# Mutating a minibinder against Photorhabdus Death-on-curing protein

The binder covered a mostly helical surface of the Photorhabdus Death-on-curing protein, where hydrophobic side chains lay among acidic and basic ones, together with a short strand and nearby loops.

Target sequence: MIFHVSLDEICYIREELVDRYGGLHGVVDTGRVDAVLYRIQALCEYEALTDLFEIASYYLVAIARGHVFADGNKRTALTAALFFLKKNGVIVQRAPELVELTVLAATGDDVRANIAKCFFQNRINNRRL

Starting 76-residue minibinder: MSDDDKGDSAEQLEKFEDDFFEAAKQLDKFANLLDQGKVEEAIEMHKKTESKFVKFEMYELFIEYLEEQRRKGGGR

Predicted complex (target, then binder):
Amino acid sequence: MIFHVSLDEICYIREELVDRYGGLHGVVDTGRVDAVLYRIQALCEYEALTDLFEIASYYLVAIARGHVFADGNKRTALTAALFFLKKNGVIVQRAPELVELTVLAATGDDVRANIAKCFFQNRINNRRL
Amino acid sequence: MSDDDKGDSAEQLEKFEDDFFEAAKQLDKFANLLDQGKVEEAIEMHKKTESKFVKFEMYELFIEYLEEQRRKGGGR
């Protein structure tokens, strides 16, 4: 069973980011967040996608490029992808290229496959949930 | 390029990664307390946790723990 990141979890991640590091609080358009999450889950069902690292890369790219928030889209995208993997029993170790790839994804570069590979290469299996 | 990226530099992403790892450790510790049946210690940890995100995830873990205990028939 694949555990997805919920709307509430995305919103808590973003709220924590703004609370700790500052940034534009701005109005959160929960409709946009929900649409992104729905598209990821629909992709998983329609494509029979079960590769955790591919799914995590879709989280990262969709949120980083979606302009879902006024500020912090890259940070939220990276954290949401890492948390998706954590929920499913995988920890990804710190990888400098992951930060670079997140920036590239946000500028529209086609790096999703590279992100999935980076997640896989730096993985540690962990407890479920 | 965009001039609205002050809060999303590579250096800031690295610092945010550190916070994610700390949150993950806290969640693992909490989950381990529940696995060991140390419910009172888990509740105390939740009360002391200030991060709203980490507290929410601890709550979700605790609800799942209670559901698992109910499925086992409460152990006795």
């Amino acid at each position: 069973m694949i555990f997805h990141v919920s709307l509430d979890e995305i919103c808590y991640i973003r709220e924590e980011l703004v609370d700790r590091y500052g940034g534009l609080h701005g109005v959160v358009d929960t409709g946009r967040v929900d649409a992104v999450l729905y598209r990821i889950q629909a992709l998983c069902e329609y494509e029979a996608l079960t590769d955790l690292f591919e799914i995590a890369s879709y989280y990262l790219v969709a949120i980083a490029r979606g302009h879902v928030f006024a500020d912090g889209n890259k940070r939220t995208a990276l954290t949401a992808a890492l948390f998706f993997l954590k929920k499913n029993g995988v920890i990804v170790q710190r990888a400098p290229e992951l930060v670079e790839l997140t920036v590239l994804a946000a500028t529209g570069d086609d790096v999703r496959a590279n992100i999935a590979k980076c997640f896989f290469q730096n993985r540690i299996n962990n407890r479920r949930l | 390029m965009s001039d609205d990226d002050k809060g999303d530099s590579a250096e800031q992403l690295e610092k945010f990664e550190d916070d994610f790892f700390e949150a993950a450790k806290q969640l693992d510790k909490f989950a381990n307390l529940l696995d060991q049946g140390k419910v009172e210690e888990a509740i105390e940890m939740h009360k002391k946790t200030e991060s709203k995100f980490v507290k929410f995830e601890m709550y979700e873990l605790f609800i799942e723990y209670l559901e698992e205990q109910r499925r086992k028939g409460g152990g006795r």

All structures and outcomes here were computational predictions, untested by experiment. Each mutant was made from the best design so far, called the parent. Mutations always refer to the binder.

## K52→H

In helix 3, K52 lay against target Y12 and formed a salt bridge with target E15. Introduced into the binder, K52→H left predicted affinity about the same. Histidine kept the tyrosine contact, but the bridge disappeared, as did a hydrogen bond from binder N32 to target R127. Neither seemed essential, and the parent stayed.

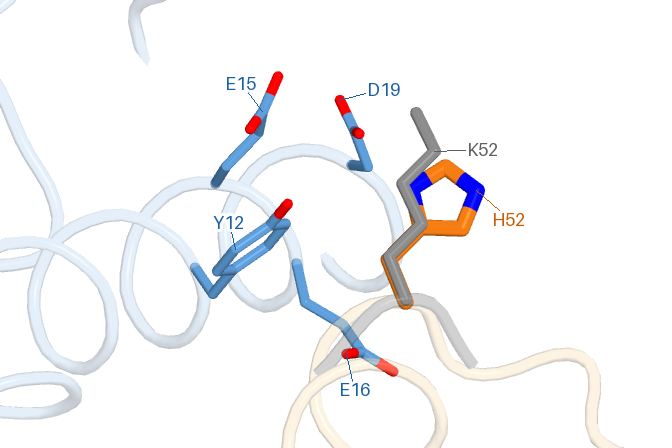
K52→H beside target Y12 and E15, with the old side chain gray, the new one orange and target residues blue. In every panel, a dashed line is a polar contact in that particular model; only those that persist from model to model count as bonds in the text.

## D5→A and L13→K

Loop residue D5 grazed target K74, while L13 in helix 1 rested on target K74, R75 and V99. By the model's reckoning, this mutant bound more weakly than the parent. It could not be placed reliably, perhaps because lysine brought positive charge to an already basic patch.

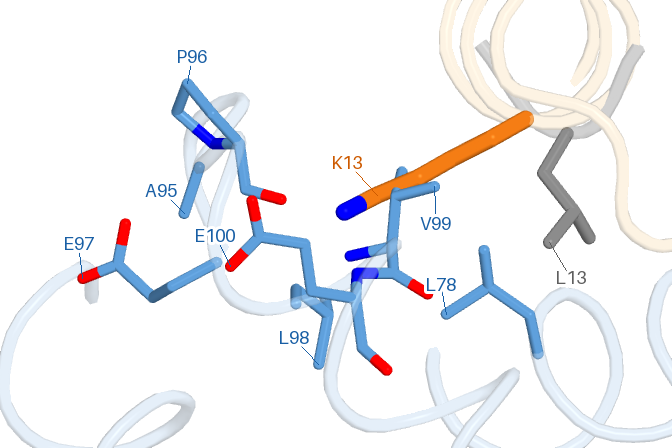
L13→K laid onto the parent's pose, near target L78, L98 and V99.

## F16→A

F16, in helix 1, contacted target L17, Y21, R75 and T79. The binder with F16→A was a far stronger predicted hit and became the parent. Alanine kept only target R75, but binder L13 and E17 now reached target L78, and binder F20 reached target K86. Removing the ring probably let the helix settle more snugly: a residue with many contacts can still be too large.

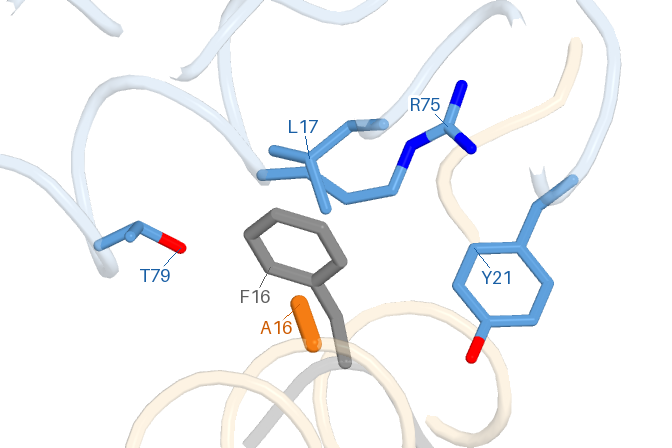
F16→A among target L17, Y21, R75 and T79.

## A10→R, Q12→Y and D28→Q

Along helix 1, A10 brushed target V99, Q12 brushed target Y21 and R75, and D28 paired with target K86. When these mutations were introduced, predicted binding weakened. R10 gained packing on target V99 and a salt bridge to target E100, and binder Y12 remained peripheral. Q28 lost its partner, and binder D8 lost its hydrogen bond to the target K74 backbone. The losses may have outweighed the gains.

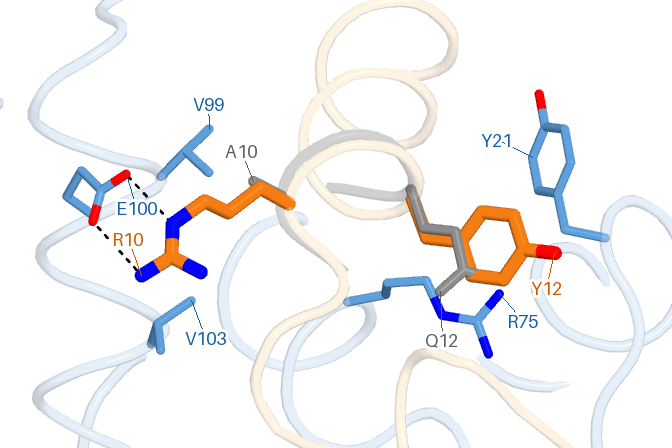
A10→R and Q12→Y near target Y21, R75, V99 and E100.

## D35→A and E64→D

D35 in helix 1 formed a salt bridge with target R127, and E64 in helix 3 skimmed target L129. With both mutations introduced, modelled affinity held steady, and the parent was retained. Neither replacement made a lasting contact, suggesting that this bridge contributed little.

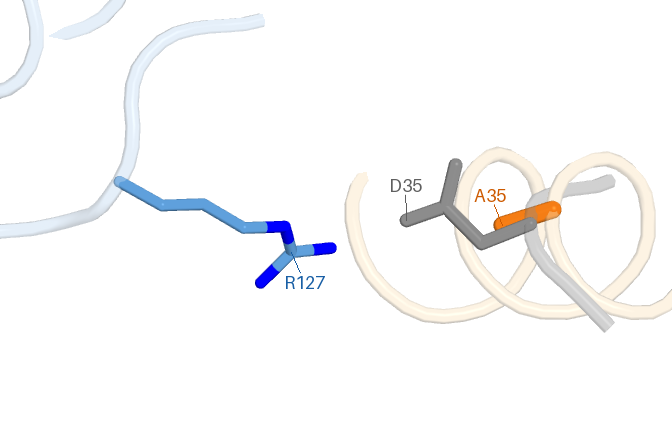
D35→A beside target R127.

## N32→D and F56→I

N32 in helix 1 hydrogen-bonded to target R127, and F56 in helix 3 covered target D8, E9 and Y12. Together, the mutations compromised predicted affinity. D32 found a salt bridge with target R128, but I56 touched only target Y12, and binder E60 approached the like-charged target E9. Reduced packing and added repulsion were plausible costs.

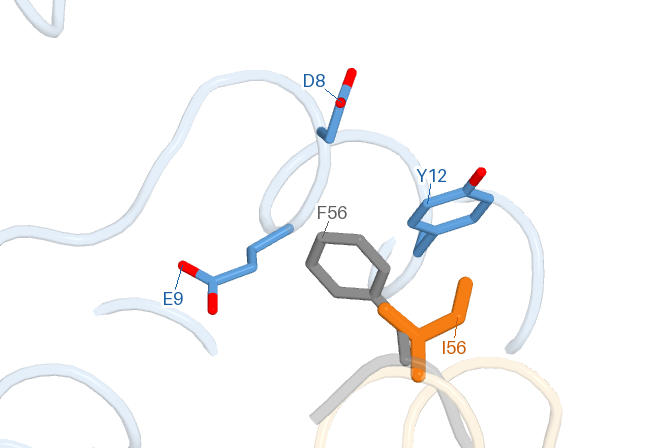
F56→I against target D8, E9 and Y12.

## F20→E and A31→D

In helix 1, F20 nestled among target T79, L82, F83 and K86, and A31 touched target R127. The model judged this mutant a far weaker binder than the parent. No dependable pose emerged. The likelier cause was glutamate at a largely hydrophobic site, since burying a charge means stripping away its water.

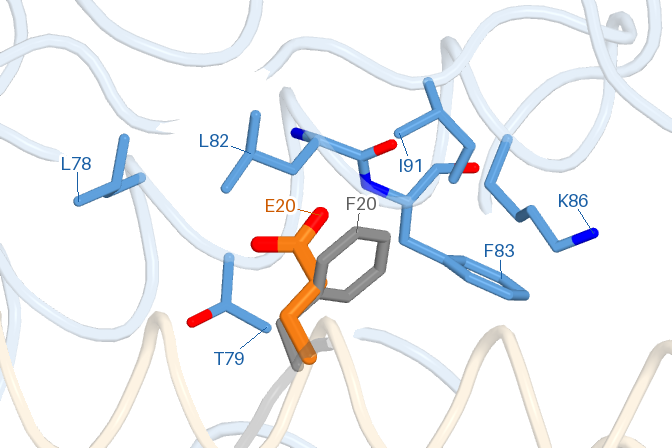
F20→E laid onto the parent's pose, among target T79, L82, F83 and K86.

## A16→Y, D19→I and N32→W

On helix 1, A16 touched target R75, D19 made a salt bridge to target R20 and a hydrogen bond to target Y21, and N32 bonded to target R127. This mutant was a far weaker predicted hit. Y16 and I19 both reached target L17 and Y21, but W32 had no stable partner, and binder L13 left target L78. Restored bulk at position 16 may have undone the snug fit.

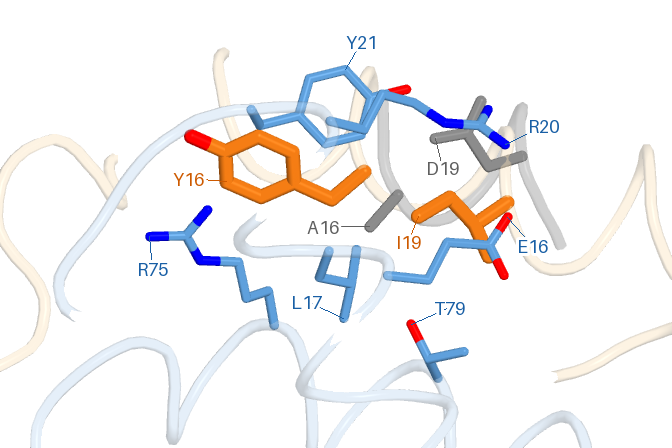
D19→I and A16→Y near target E16, L17, R20, Y21 and R75.

## G7→N, D8→S and A16→D

In helix 1, G7 grazed target D71 and A16 touched target R75. Binder D8 also lay near that aspartate, bonding to the target K74 backbone and pairing with target R75. Once the mutations were made, predicted binding weakened sharply. The pose became uncertain; lost polar contacts and a charge in the tight space at position 16 were both possible causes.

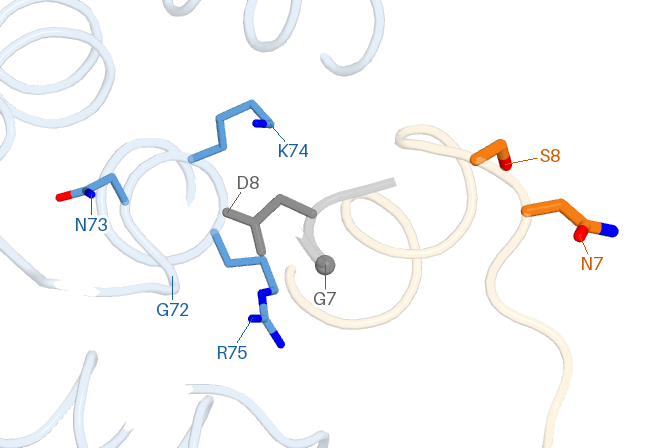
D8→S and G7→N laid onto the parent's pose, near target G72, N73, K74 and R75.

## D8→I, E17→A and D19→F

These helix 1 positions met different patches: D8 engaged target G72, K74 and R75 near the acidic D71, E17 touched target L78, and D19 bonded to target R20 and Y21. With the mutations introduced, predicted affinity rose, giving a new parent. F19 spread over target E16, L17, R20 and T79, while I8 and A17 made little or no contact. Binder D4 picked up hydrogen bonds to target N73 and K74. The ring's packing may have helped, although its effect was not isolated.

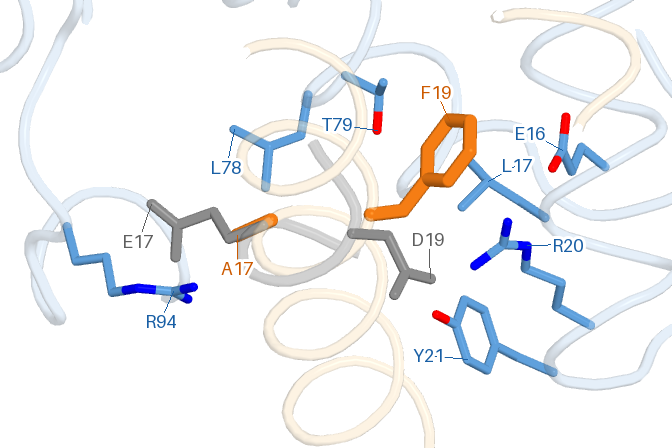
D19→F and E17→A near target E16, L17, R20, L78, T79 and R94.

## K6→E, D28→M and E57→R

In helix 1, K6 skimmed target T107, and D28 paired with target K86 and touched target R127. E57 in helix 3 lay against target E9 and F83. These mutations severely compromised computed affinity. R57 paired with target E9 but approached the positive target K87, M28 touched target K86 without a salt bridge, and E6 had no steady partner. Binder D4 also lost its hydrogen bonds. The new charge pair apparently could not repay these costs.

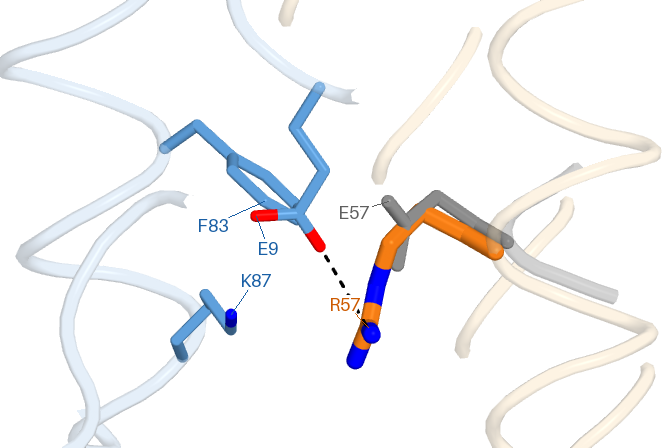
E57→R beside target E9, F83 and K87.

## D4→P, A16→M and F56→M

Loop residue D4 bonded to target N73 and K74, A16 touched target L17 and R75, and F56 covered target D8, E9 and Y12. By the model's estimate, the mutant bound far more weakly. Its placement was unreliable. Proline's rigid backbone, crowding at position 16 or the missing ring could each have contributed.

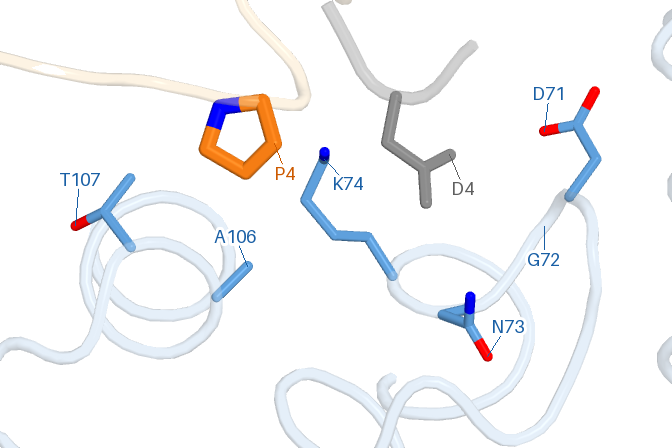
D4→P laid onto the parent's pose, near target D71, G72, N73 and K74.

## F21→L and F53→A

F21 in helix 1 rested on target Q93 and R94, and F53 in helix 3 sat among target E9, Y12, I13 and F83. The double mutant was a far weaker predicted hit. The model settled on no convincing arrangement, probably because both helices had surrendered aromatic packing.

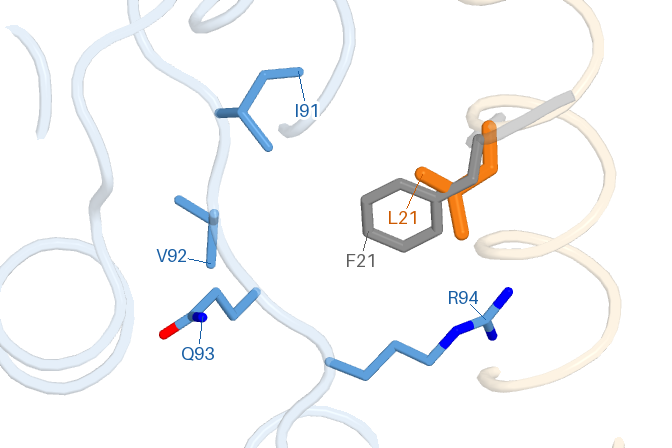
F21→L laid onto the parent's pose, beside target I91, V92, Q93 and R94.

## F19→M and E57→L

F19 covered target E16, L17, R20 and T79, and E57 touched target E9 and F83. When both were replaced, modelled binding weakened. L57 kept both neighbours without the charge repulsion, but M19 missed target T79. Binder D4 lost its hydrogen bonds, and binder F53 shifted its packing from target E9 to target E16. Methionine may have filled the site less well than a ring.

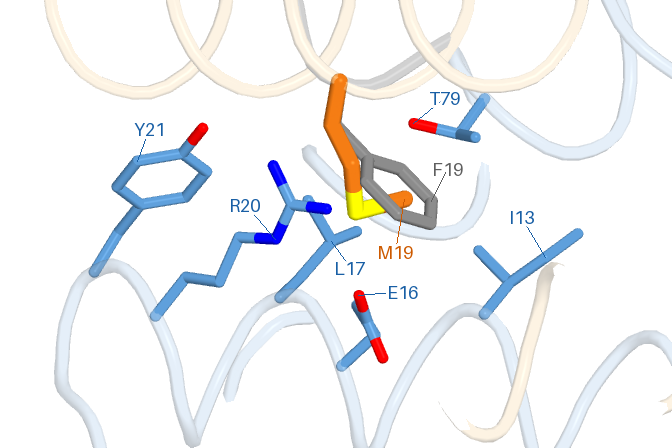
F19→M near target E16, L17, R20 and T79.

## A17→E and E57→V

A17 scarcely reached target R94, while E57 lay on target F83 and close to the like-charged target E9. With these mutations, predicted affinity rose, and the mutant became the parent. The restored E17 touched target L78 and formed a salt bridge with target R94, and V57 kept target F83. Binder L27 and E60 gained contacts with target L129 and E9 respectively, though binder D4 lost its hydrogen bonds. Better charge matching at either mutated site could explain the gain.

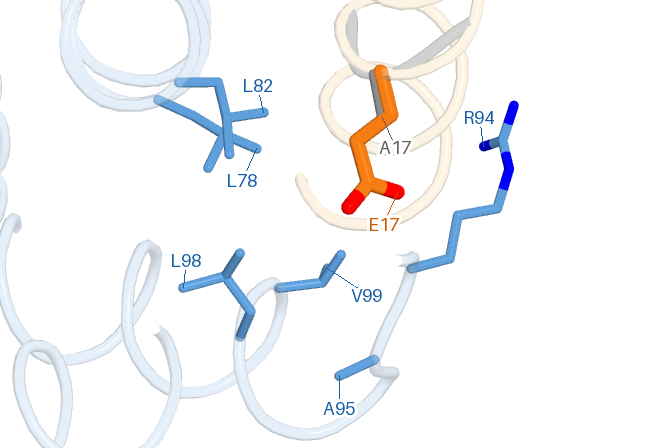
A17→E near target L78 and R94.

## F19→M and F53→Q

F19 lay across target E16, L17, R20 and T79, and F53 contacted target E9, Y12, I13 and F83. Introduced together, the mutations greatly reduced predicted affinity. No trustworthy pose remained. Because the earlier M19 mutant had kept a pose, suspicion fell on polar glutamine in the hydrophobic site of position 53.

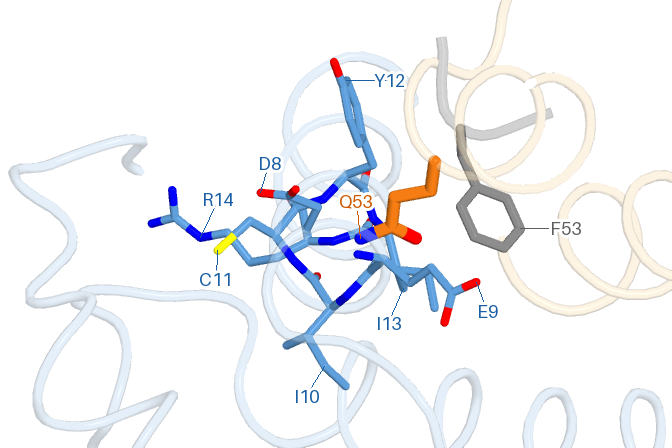
F53→Q laid onto the parent's pose, near target E9, Y12 and I13.

## K15→S, F21→W and F56→A

K15 in helix 1 touched target Y21, F21 met target Q93 and R94, and F56 covered target D8, E9 and Y12. The model rated this mutant a weaker binder than the parent. S15 kept its neighbour, W21 moved to target I91, and A56 retained only target Y12. Binder Q12, A16 and A24 also lost contacts, so poorer packing probably outweighed new hydrogen bonds from binder D4.

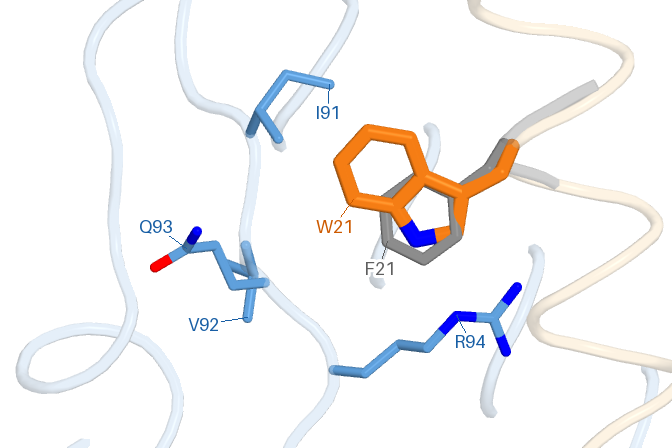
F21→W beside target I91, V92, Q93 and R94.

## What the target wanted from a binder

The best design came from the A17→E and E57→V mutant and was predicted to bind far better than the start. It carried D8→I, F16→A, D19→F and E57→V, with position 17 back at glutamate.

Final sequence: MSDDDKGISAEQLEKAEDFFFEAAKQLDKFANLLDQGKVEEAIEMHKKTESKFVKFVMYELFIEYLEEQRRKGGGR

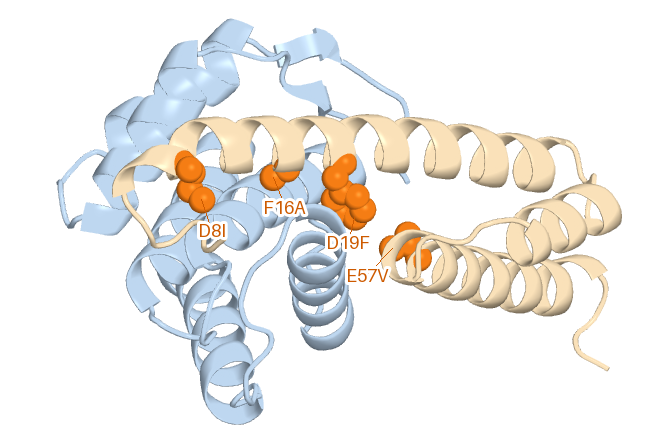
The final complex, with the target pale blue, the binder pale orange and side chains that differ from the start as orange spheres.

The predictions favored aromatic packing around one small residue. Alanine at binder position 16 had the clearest support, because it was tested alone. Nearby, they favored phenylalanine at 19 against target L17 and T79, at 20 against target L82 and F83, and at 21 against target Q93 and R94. Binder L13 supplied hydrophobic contact with target L78 and V99. On helix 3, F53 and F56 covered the area around target Y12, and uncharged V57 met target F83. These preferences were less certain, since they came from combined mutations.

Around this core, the favored design set acidic E17 and D18 against target R94, and D28 against target K86, whereas the salt bridges from binder D35 and K52 appeared dispensable. The predictions argued against bulk or charge at position 16, charge at 13 or 20, arginine at 57, and replacing the interface phenylalanines at 19, 20, 21, 53 and 56.